Interviewer: Which surface of the target does this nanobody cover?

Designer: A mostly helical patch of a lysozyme inhibitor LprI-like N-terminal domain-containing protein from Pseudomonadota, mixing hydrophobic side chains with acids and histidines.

Interviewer: The target sequence is: MTGPRAAALALALCLGGTAAWAQAGGACRPGGSVEETNACAVRDYQEADTALQILYGDVMRALSAHERPALRQDHQAWQRARITQCKQAQRAQEQRPEWPRLYHECLVAQTRARRQALMHWLHHGEAPPHNE

The starting nanobody is: QVQLVESGGGMVQPGGSLRLSCAASGFSISDYIMSWVRRAPGKGPEWVSDIFPGLGYKYYADSVKGRFTISRDNAKNTLYLQMNSLKPEDTALYYCVKISHNGGGVSHSWGQGTQVTVSS

Co-folded model of the target and the binder:
């Protein structure tokens, strides 16, 4: 039985509870502290990503069975690229307390930009043309 | 025979409103993706708004979101675009488009368009 570790767990839960509120649902205040502006960027990303997931689902439902596998593959690759690109773009700032904001702002920009590509799939049944 | 006839265009001052209509025949508009597309002078097509079959989820280009509203009247088989807070940049020929995703790919049916001109 982990009795001696229970006191350490309780202390960690108290600290984790405070940190979890700041990380998961902390107050967003534009122009506020680093923690408050980090929370704003996380919230903005959650909103942008949810809107994109809804659009993706609607486009997938509208496509024919022959079109869906190509969009699914393209979208999964884009999701991986979004993470990789934003981690790389903000690598130099990873030690800074505002890194969560910088990273999530990058994710927001990529997520909002993806909307145009999904609308192209809706309209034409294929990926947008690009310089490849 | 599929037919789409747009109407309701005209000249309006900036900040004004217009309502475009698209009378459809030969198919039920509630069964297809219905869209508004515009072409400004010297430019390619720009998708403005879509309404989905069934529940009728609606999507808008960023440039018109909050100002334009797509809707349909299934009993009249007519698509609408309510355009508010019009800007000179909205000047274009506006088309009603039917989009069909069937086996073998995607197809589009276009109306002839209705001109919207926003100027002082």
């Amino acid at each position: 039985m982990t009795g001696p570790r229970a006191a350490a767990l309780a202390l960690a839960l108290c600290l984790g509870g405070t940190a979890a509120w700041a990380q998961a649902g902390g107050a967003c205040r534009p122009g506020g502290s680093v923690e408050e502006t980090n929370a704003c960027a996380v919230r903005d990303y959650q909103e942008a990503d949810t809107a994109l997931q809804i659009l993706y689902g609607d486009v997938m439902r509208a496509l024919s069975a022959h079109e869906r596998p190509a969009l699914r593959q393209d979208h999964q690759a884009w999701q991986r690229a979004r993470i990789t690109q934003c981690k790389q773009a903000q690598r130099a700032q990873e030690q800074r307390p505002e890194w969560p904001r910088l990273y999530h702002e990058c994710l927001v920009a990529q997520t909002r930009a993806r909307r145009q590509a999904l609308m192209h799939w809706l309209h034409h049944g294929e990926a947008p043309p690009h310089n490849e | 025979q599929v037919q789409l006839v747009e109407s309701g265009g005209g000249m309006v001052q900036p900040g004004g409103s217009l309502r475009l209509s698209c009378a459809a025949s030969g198919f039920s508009i509630s069964d297809y993706i219905m869209s508004w597309v515009r072409r400004a002078p010297g430019k390619g097509p720009e998708w403005v708004s879509d309404i989905f079959p069934g529940l009728g989820y609606k999507y808008y280009a960023d440039s018109v979101k909050g100002r334009f509203t797509i809707s349909r009247d299934n009993a009249k088989n007519t698509l609408y675009l309510q355009m508010n807070s019009l800007k000179p940049e909205d000047t274009a020929l506006y088309y009603c488009v039917k989009i069909s995703h069937n086996g073998g790919g995607v197809s589009h049916s276009w109306g002839q368009g209705t001109q919207v001109t926003v100027s002082s």

How should I read your answers?

Designer: Structures and binding outcomes alike are computational estimates, and none has been measured. Numbering is sequential along each chain, not by an antibody scheme. Each trial is compared with the template, the best design so far.

Interviewer: Is binding lower or higher after Y59I+V106I?

Designer: The binder's Y59, in CDR2, touches target L55, D58 and M119 and hydrogen-bonds to D58, while V106, in CDR3, rests on target H124. Predicted binding is lower. I59 keeps only M119, I106 adds target H123, and the binder's Y60 backbone bonds to target R115. Losing the tyrosine's contacts may outweigh those gains, but the two changes aren't separated.

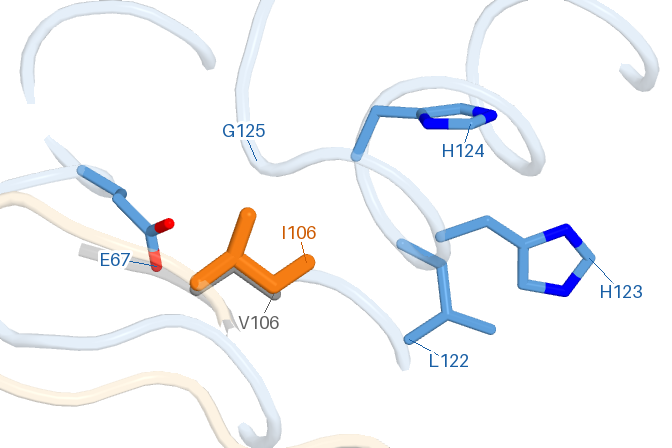
V106I near target H123 and H124, with the old side chain gray, the new one orange and target residues blue. Here and below, any dashes link polar atoms that lie close in one sampled model; a bond that most other predictions lack is treated as absent in the text.

Interviewer: What's the verdict on F52Y?

Designer: F52, in CDR2, lies against target D58, A62 and L122. The prediction is unfavorable: weaker binding. Tyrosine loses A62, perhaps because its hydroxyl fits poorly on this partly hydrophobic surface.

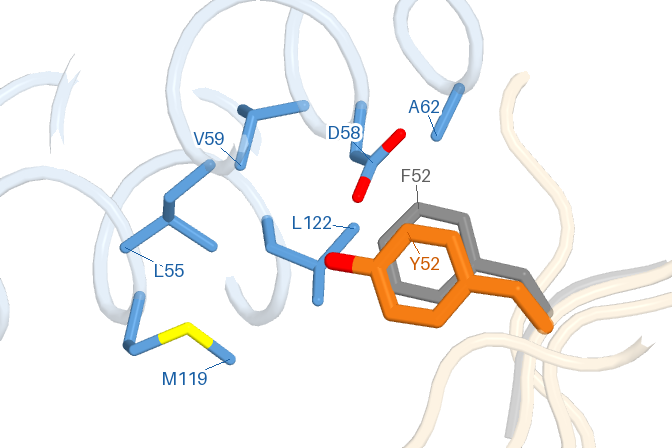
F52Y beside target D58, A62 and L122.

Interviewer: Before I order D50Y, does it help or hurt?

Designer: D50, also in CDR2, touches target M119 and L122 and hydrogen-bonds to H123. Binding is expected to suffer. The variant can't be placed reliably, so I can only suggest that the bulky ring crowds the site and sacrifices that bond.

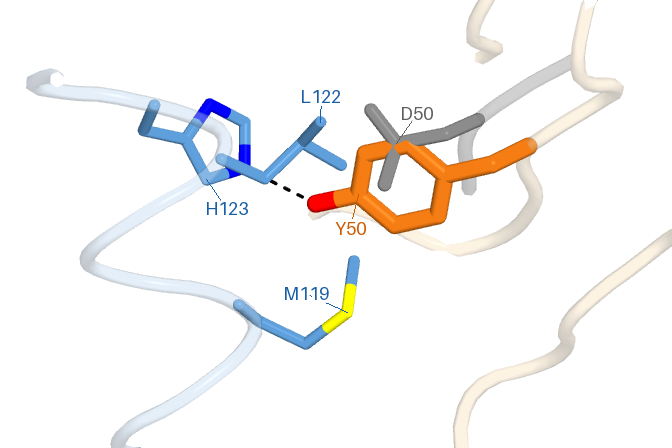
D50Y with target M119, L122 and H123.

Interviewer: Would you call I33L+V106I a stronger or weaker binder?

Designer: I33, in CDR1, meets target A62 and L122, and V106 meets target H124. Stronger, as modelled, so this becomes the template. L33 keeps only L122, and I106 still touches H124. Those contacts don't explain the gain.

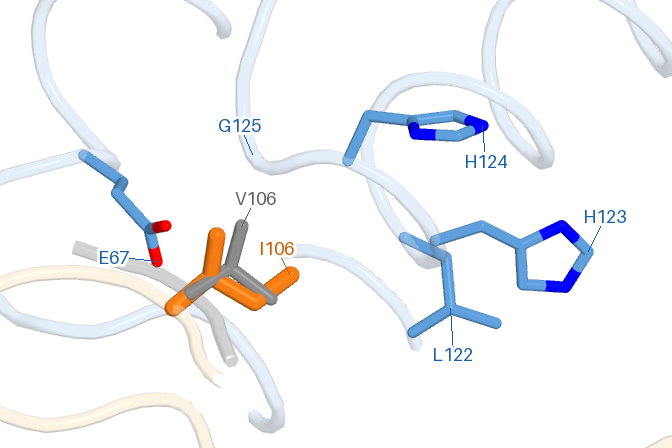
V106I beside target H123, H124 and G125.

Interviewer: Is D50S+F52L a weaker or stronger partner?

Designer: Here D50 bonds to target H123, and F52 covers target D58, A62 and L122. Much weaker, the prediction suggests. The new geometry is uncertain, but shortening the acid to serine and removing the ring may undo two supports together.

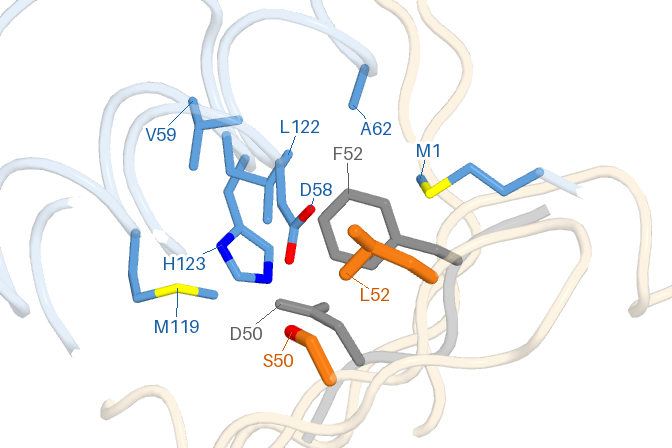
D50S+F52L with target D58, A62, L122 and H123.

Interviewer: Does Y57H improve or worsen binding?

Designer: Y57, in CDR2, only grazes target D58. The change improves predicted binding and joins the template. H57 sits against D58 and hydrogen-bonds to it, while binder I106 gains target H123. The smaller ring probably puts a donor where the carboxylate can use it.

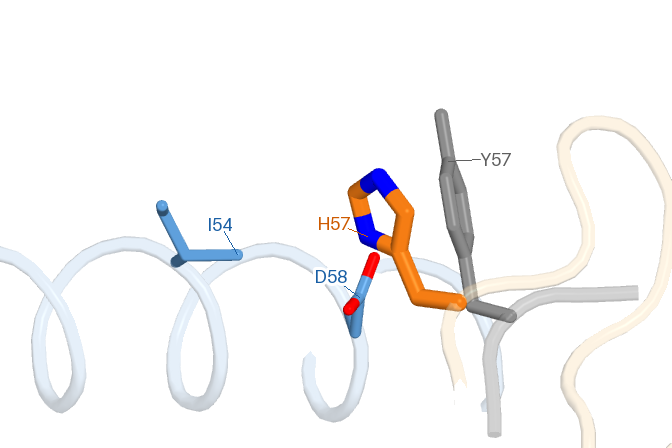
Y57H beside target I54 and D58.

Interviewer: Is binding lower or higher after I106V?

Designer: I106 now touches target H123 and H124. Computed binding is essentially the same, so the template keeps isoleucine. Valine retains only H124, suggesting that the extra contact matters little.

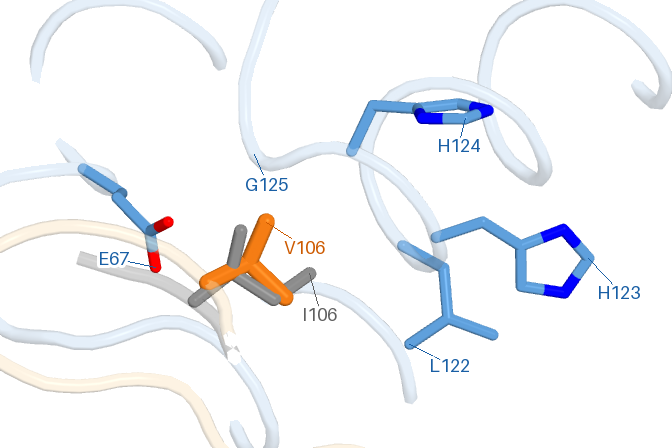
I106V near target H123 and H124.

Interviewer: What's the verdict on H57N+G104S?

Designer: H57 bonds to target D58, while G104, in CDR3, has no lasting contact. No real change is predicted, and the template stays. N57 keeps both the packing and the bond, and S104 finds no steady partner. An amide can plausibly replace histidine as the donor.

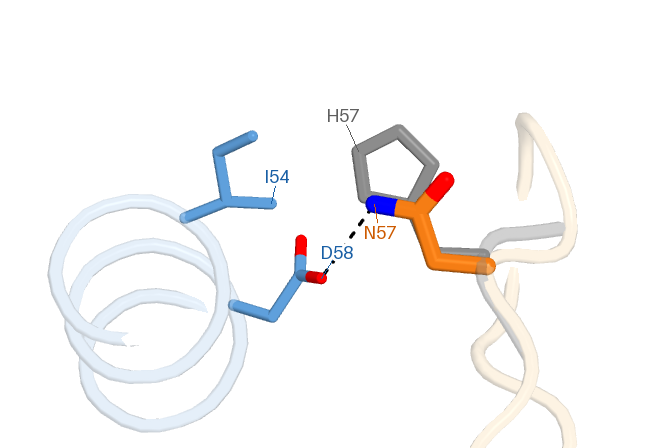
H57N with target I54 and D58.

Interviewer: Before F52H+Y59F goes on the order sheet, does it help or hurt?

Designer: F52 contacts target D58, A62 and L122, and Y59 touches target L55 and bonds to D58. Predicted binding suffers badly. H52 gains a bond to D58 but loses A62. F59 loses D58 and lies against target I54 and L55, and binder H57 also reaches I54. A more polar ring at 52, the missing hydroxyl at 59, or both could be responsible.

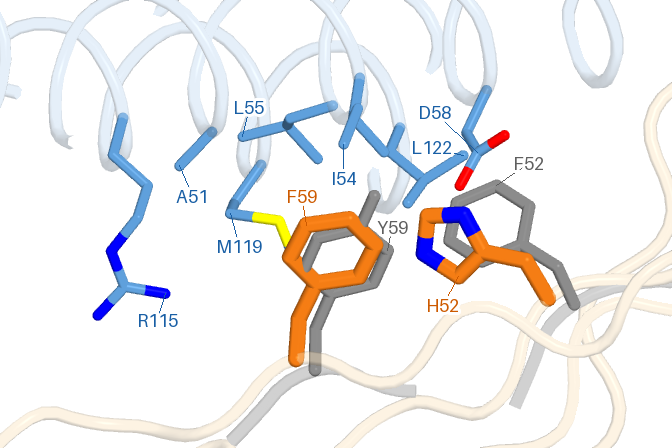
F52H+Y59F among target I54, L55, D58 and L122.

Interviewer: Would L33V+I106V make a stronger or weaker binder?

Designer: L33 rests on target L122, and I106 on target H123 and H124. Stronger, by prediction, and both changes enter the template. The valines keep those contacts. Binder H57, Y59 and H101 gain target I54, M119 and S64 respectively, while F52 loses target A62. Since I106V alone looks neutral, L33V is the likelier contributor, perhaps letting neighboring loops settle closer.

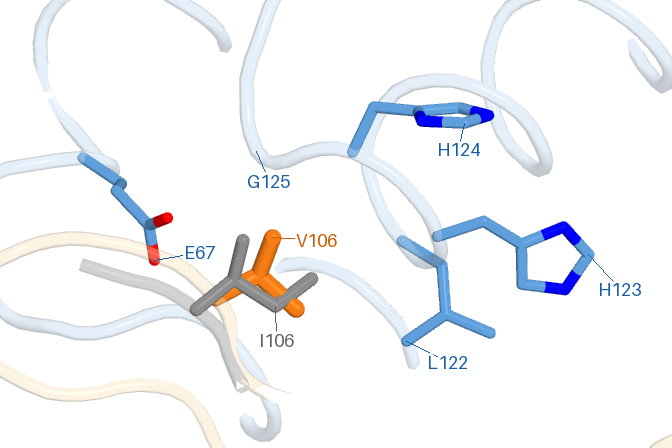
I106V alongside target L122, H123 and H124.

Interviewer: Is the H57Y variant a weaker or stronger partner?

Designer: H57 touches target I54 and D58 and bonds to the latter. Far weaker, it appears from the model. Tyrosine touches both but makes no bond. Binder Y59 also stops packing against D58, and target M119 trades binder W47 for D50. This supports the inference that position 57 needs a well-placed donor.

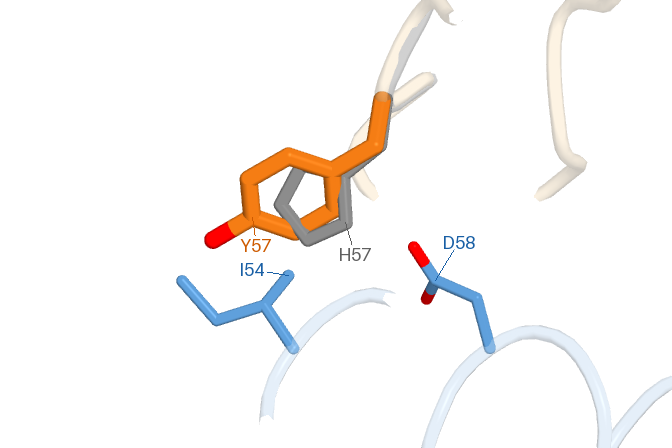
H57Y next to target I54 and D58.

Interviewer: Can you tell me whether Y59V+V106P improves or worsens binding?

Designer: Y59 spans target L55, D58 and M119, bonding to D58, and V106 meets target H123 and H124. The prediction looks neutral, so the template stands. V59 keeps only M119, and P106 touches target H124 and G125. Among other shifts, binder F52 gains target L55, H57 loses its packing on D58, and binder K65 is no longer near target R115. Less repulsion between those positive charges may help offset the losses.

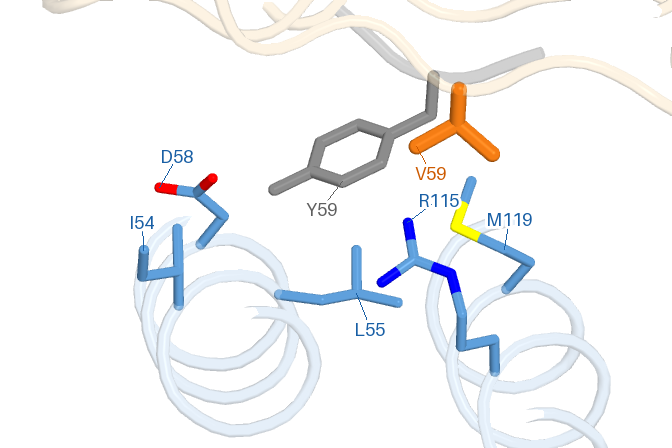
Y59V with target L55, D58, R115 and M119.

Interviewer: Is binding lower or higher after I99Q+H101I?

Designer: Both sit in CDR3. I99 brushes target L122 and H123. H101 contacts target A62, L63, S64 and E67, and hydrogen-bonds to E67 and the L122 backbone. Expected binding is lower. Q99 stays marginal, while I101 touches target L63, E67 and G125 without either bond. Binder V33, W47 and F52 lose contacts too. The missing bonds are a likely cause, though neither change is isolated.

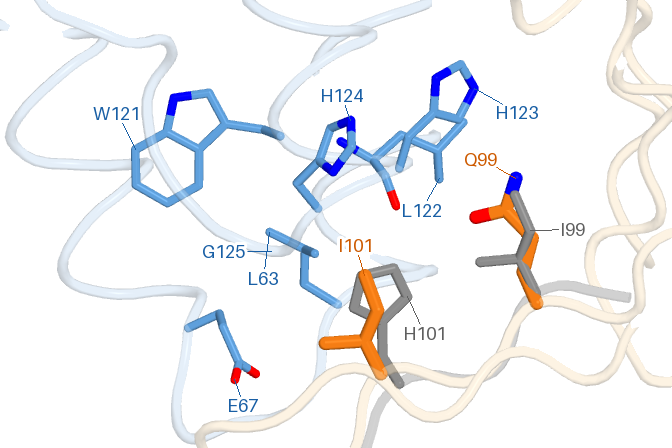
I99Q+H101I near target L63, E67, L122 and H123.

Interviewer: What's the binding verdict on I99V+G103L?

Designer: I99 skims target L122 and H123, and G103, in the same loop, hardly reaches target H66. The modelled effect is indifferent, and neither change is kept. V99 just brushes L122, while L103 leans on H66. That added contact may be too peripheral to matter.

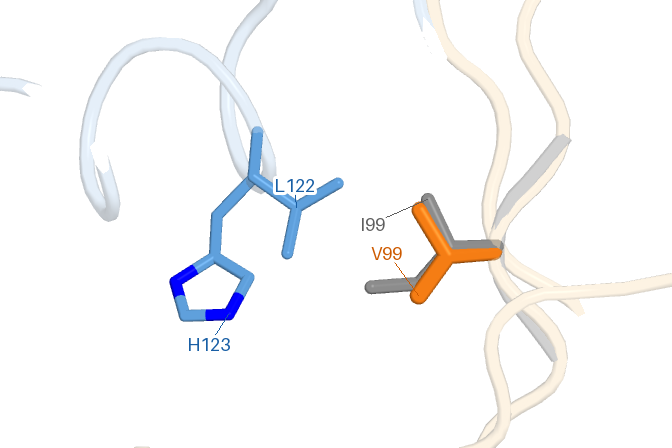
I99V beside target L122 and H123.

Interviewer: Before I order F52K, does it help or hurt?

Designer: F52 now lies on target D58, V59 and L122. Binding is predicted to suffer greatly. No dependable bound arrangement emerges. Despite the nearby acid, a flexible, charged lysine probably can't replace the ring's hydrophobic packing.

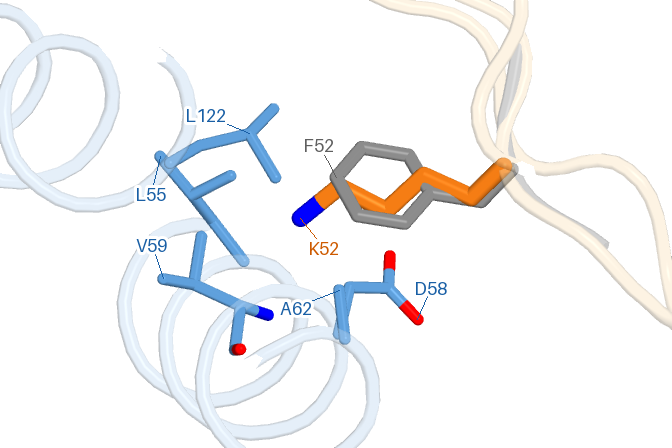
F52K laid onto the earlier design's pose, with target D58, V59 and L122.

Interviewer: With H57I+G105H, would you call the binder stronger or weaker?

Designer: H57 touches target I54 and bonds to D58, while G105, in CDR3, grazes target E67. Much weaker, as computed. I57 touches D58 without bonding and loses I54, and H105 has no steady contact. Target S64 gains a bond to the binder's G104 backbone but loses contact with H101. Losing the donor at 57 would fit the earlier trials, though G105H may contribute.

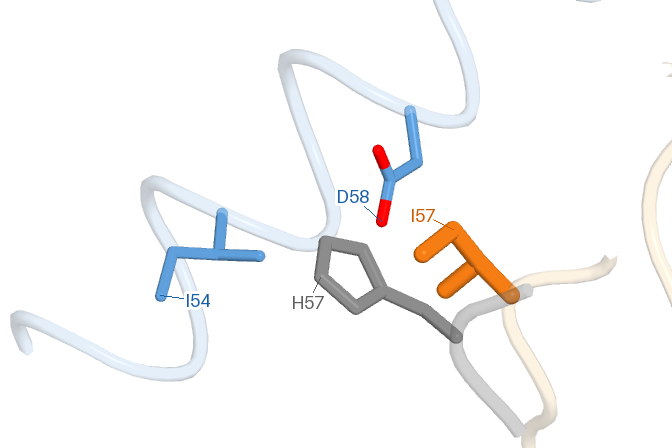
H57I with target I54 and D58.

Interviewer: Which design comes out best overall?

Designer: The template carrying I33V+Y57H relative to the start, with position 106 back at valine. It is predicted to bind far better than the starting nanobody, and its interface is modelled with confidence.

Its sequence is: QVQLVESGGGMVQPGGSLRLSCAASGFSISDYVMSWVRRAPGKGPEWVSDIFPGLGHKYYADSVKGRFTISRDNAKNTLYLQMNSLKPEDTALYYCVKISHNGGGVSHSWGQGTQVTVSS

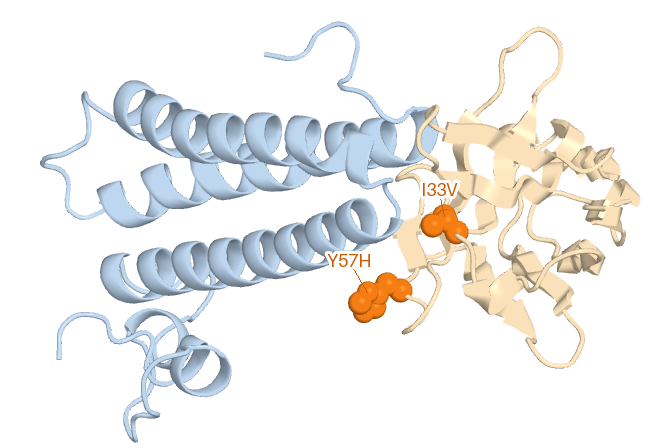
The whole final complex, with the target pale blue, the binder pale orange and the I33V+Y57H side chains as orange spheres.

Interviewer: So what does this target want from a binder?

Designer: The predictions favor a compact hydrogen-bond donor at binder position 57, histidine or apparently asparagine, facing target D58. They favor phenylalanine at 52 and probably a small hydrophobic residue such as valine at 33, both against target L122. They also support keeping D50 for its bond to target H123, and H101 for its bonds to target E67 and the L122 backbone.

Binder Y59 is a reasonable default, although valine is tolerated there alongside P106. Position 106 is permissive, and extra bulk at 103 or 104 brings no evident gain in the pairs tried. The predictions argue against tyrosine or isoleucine at 57, polar or charged replacements at 52, and a bulky ring at 50.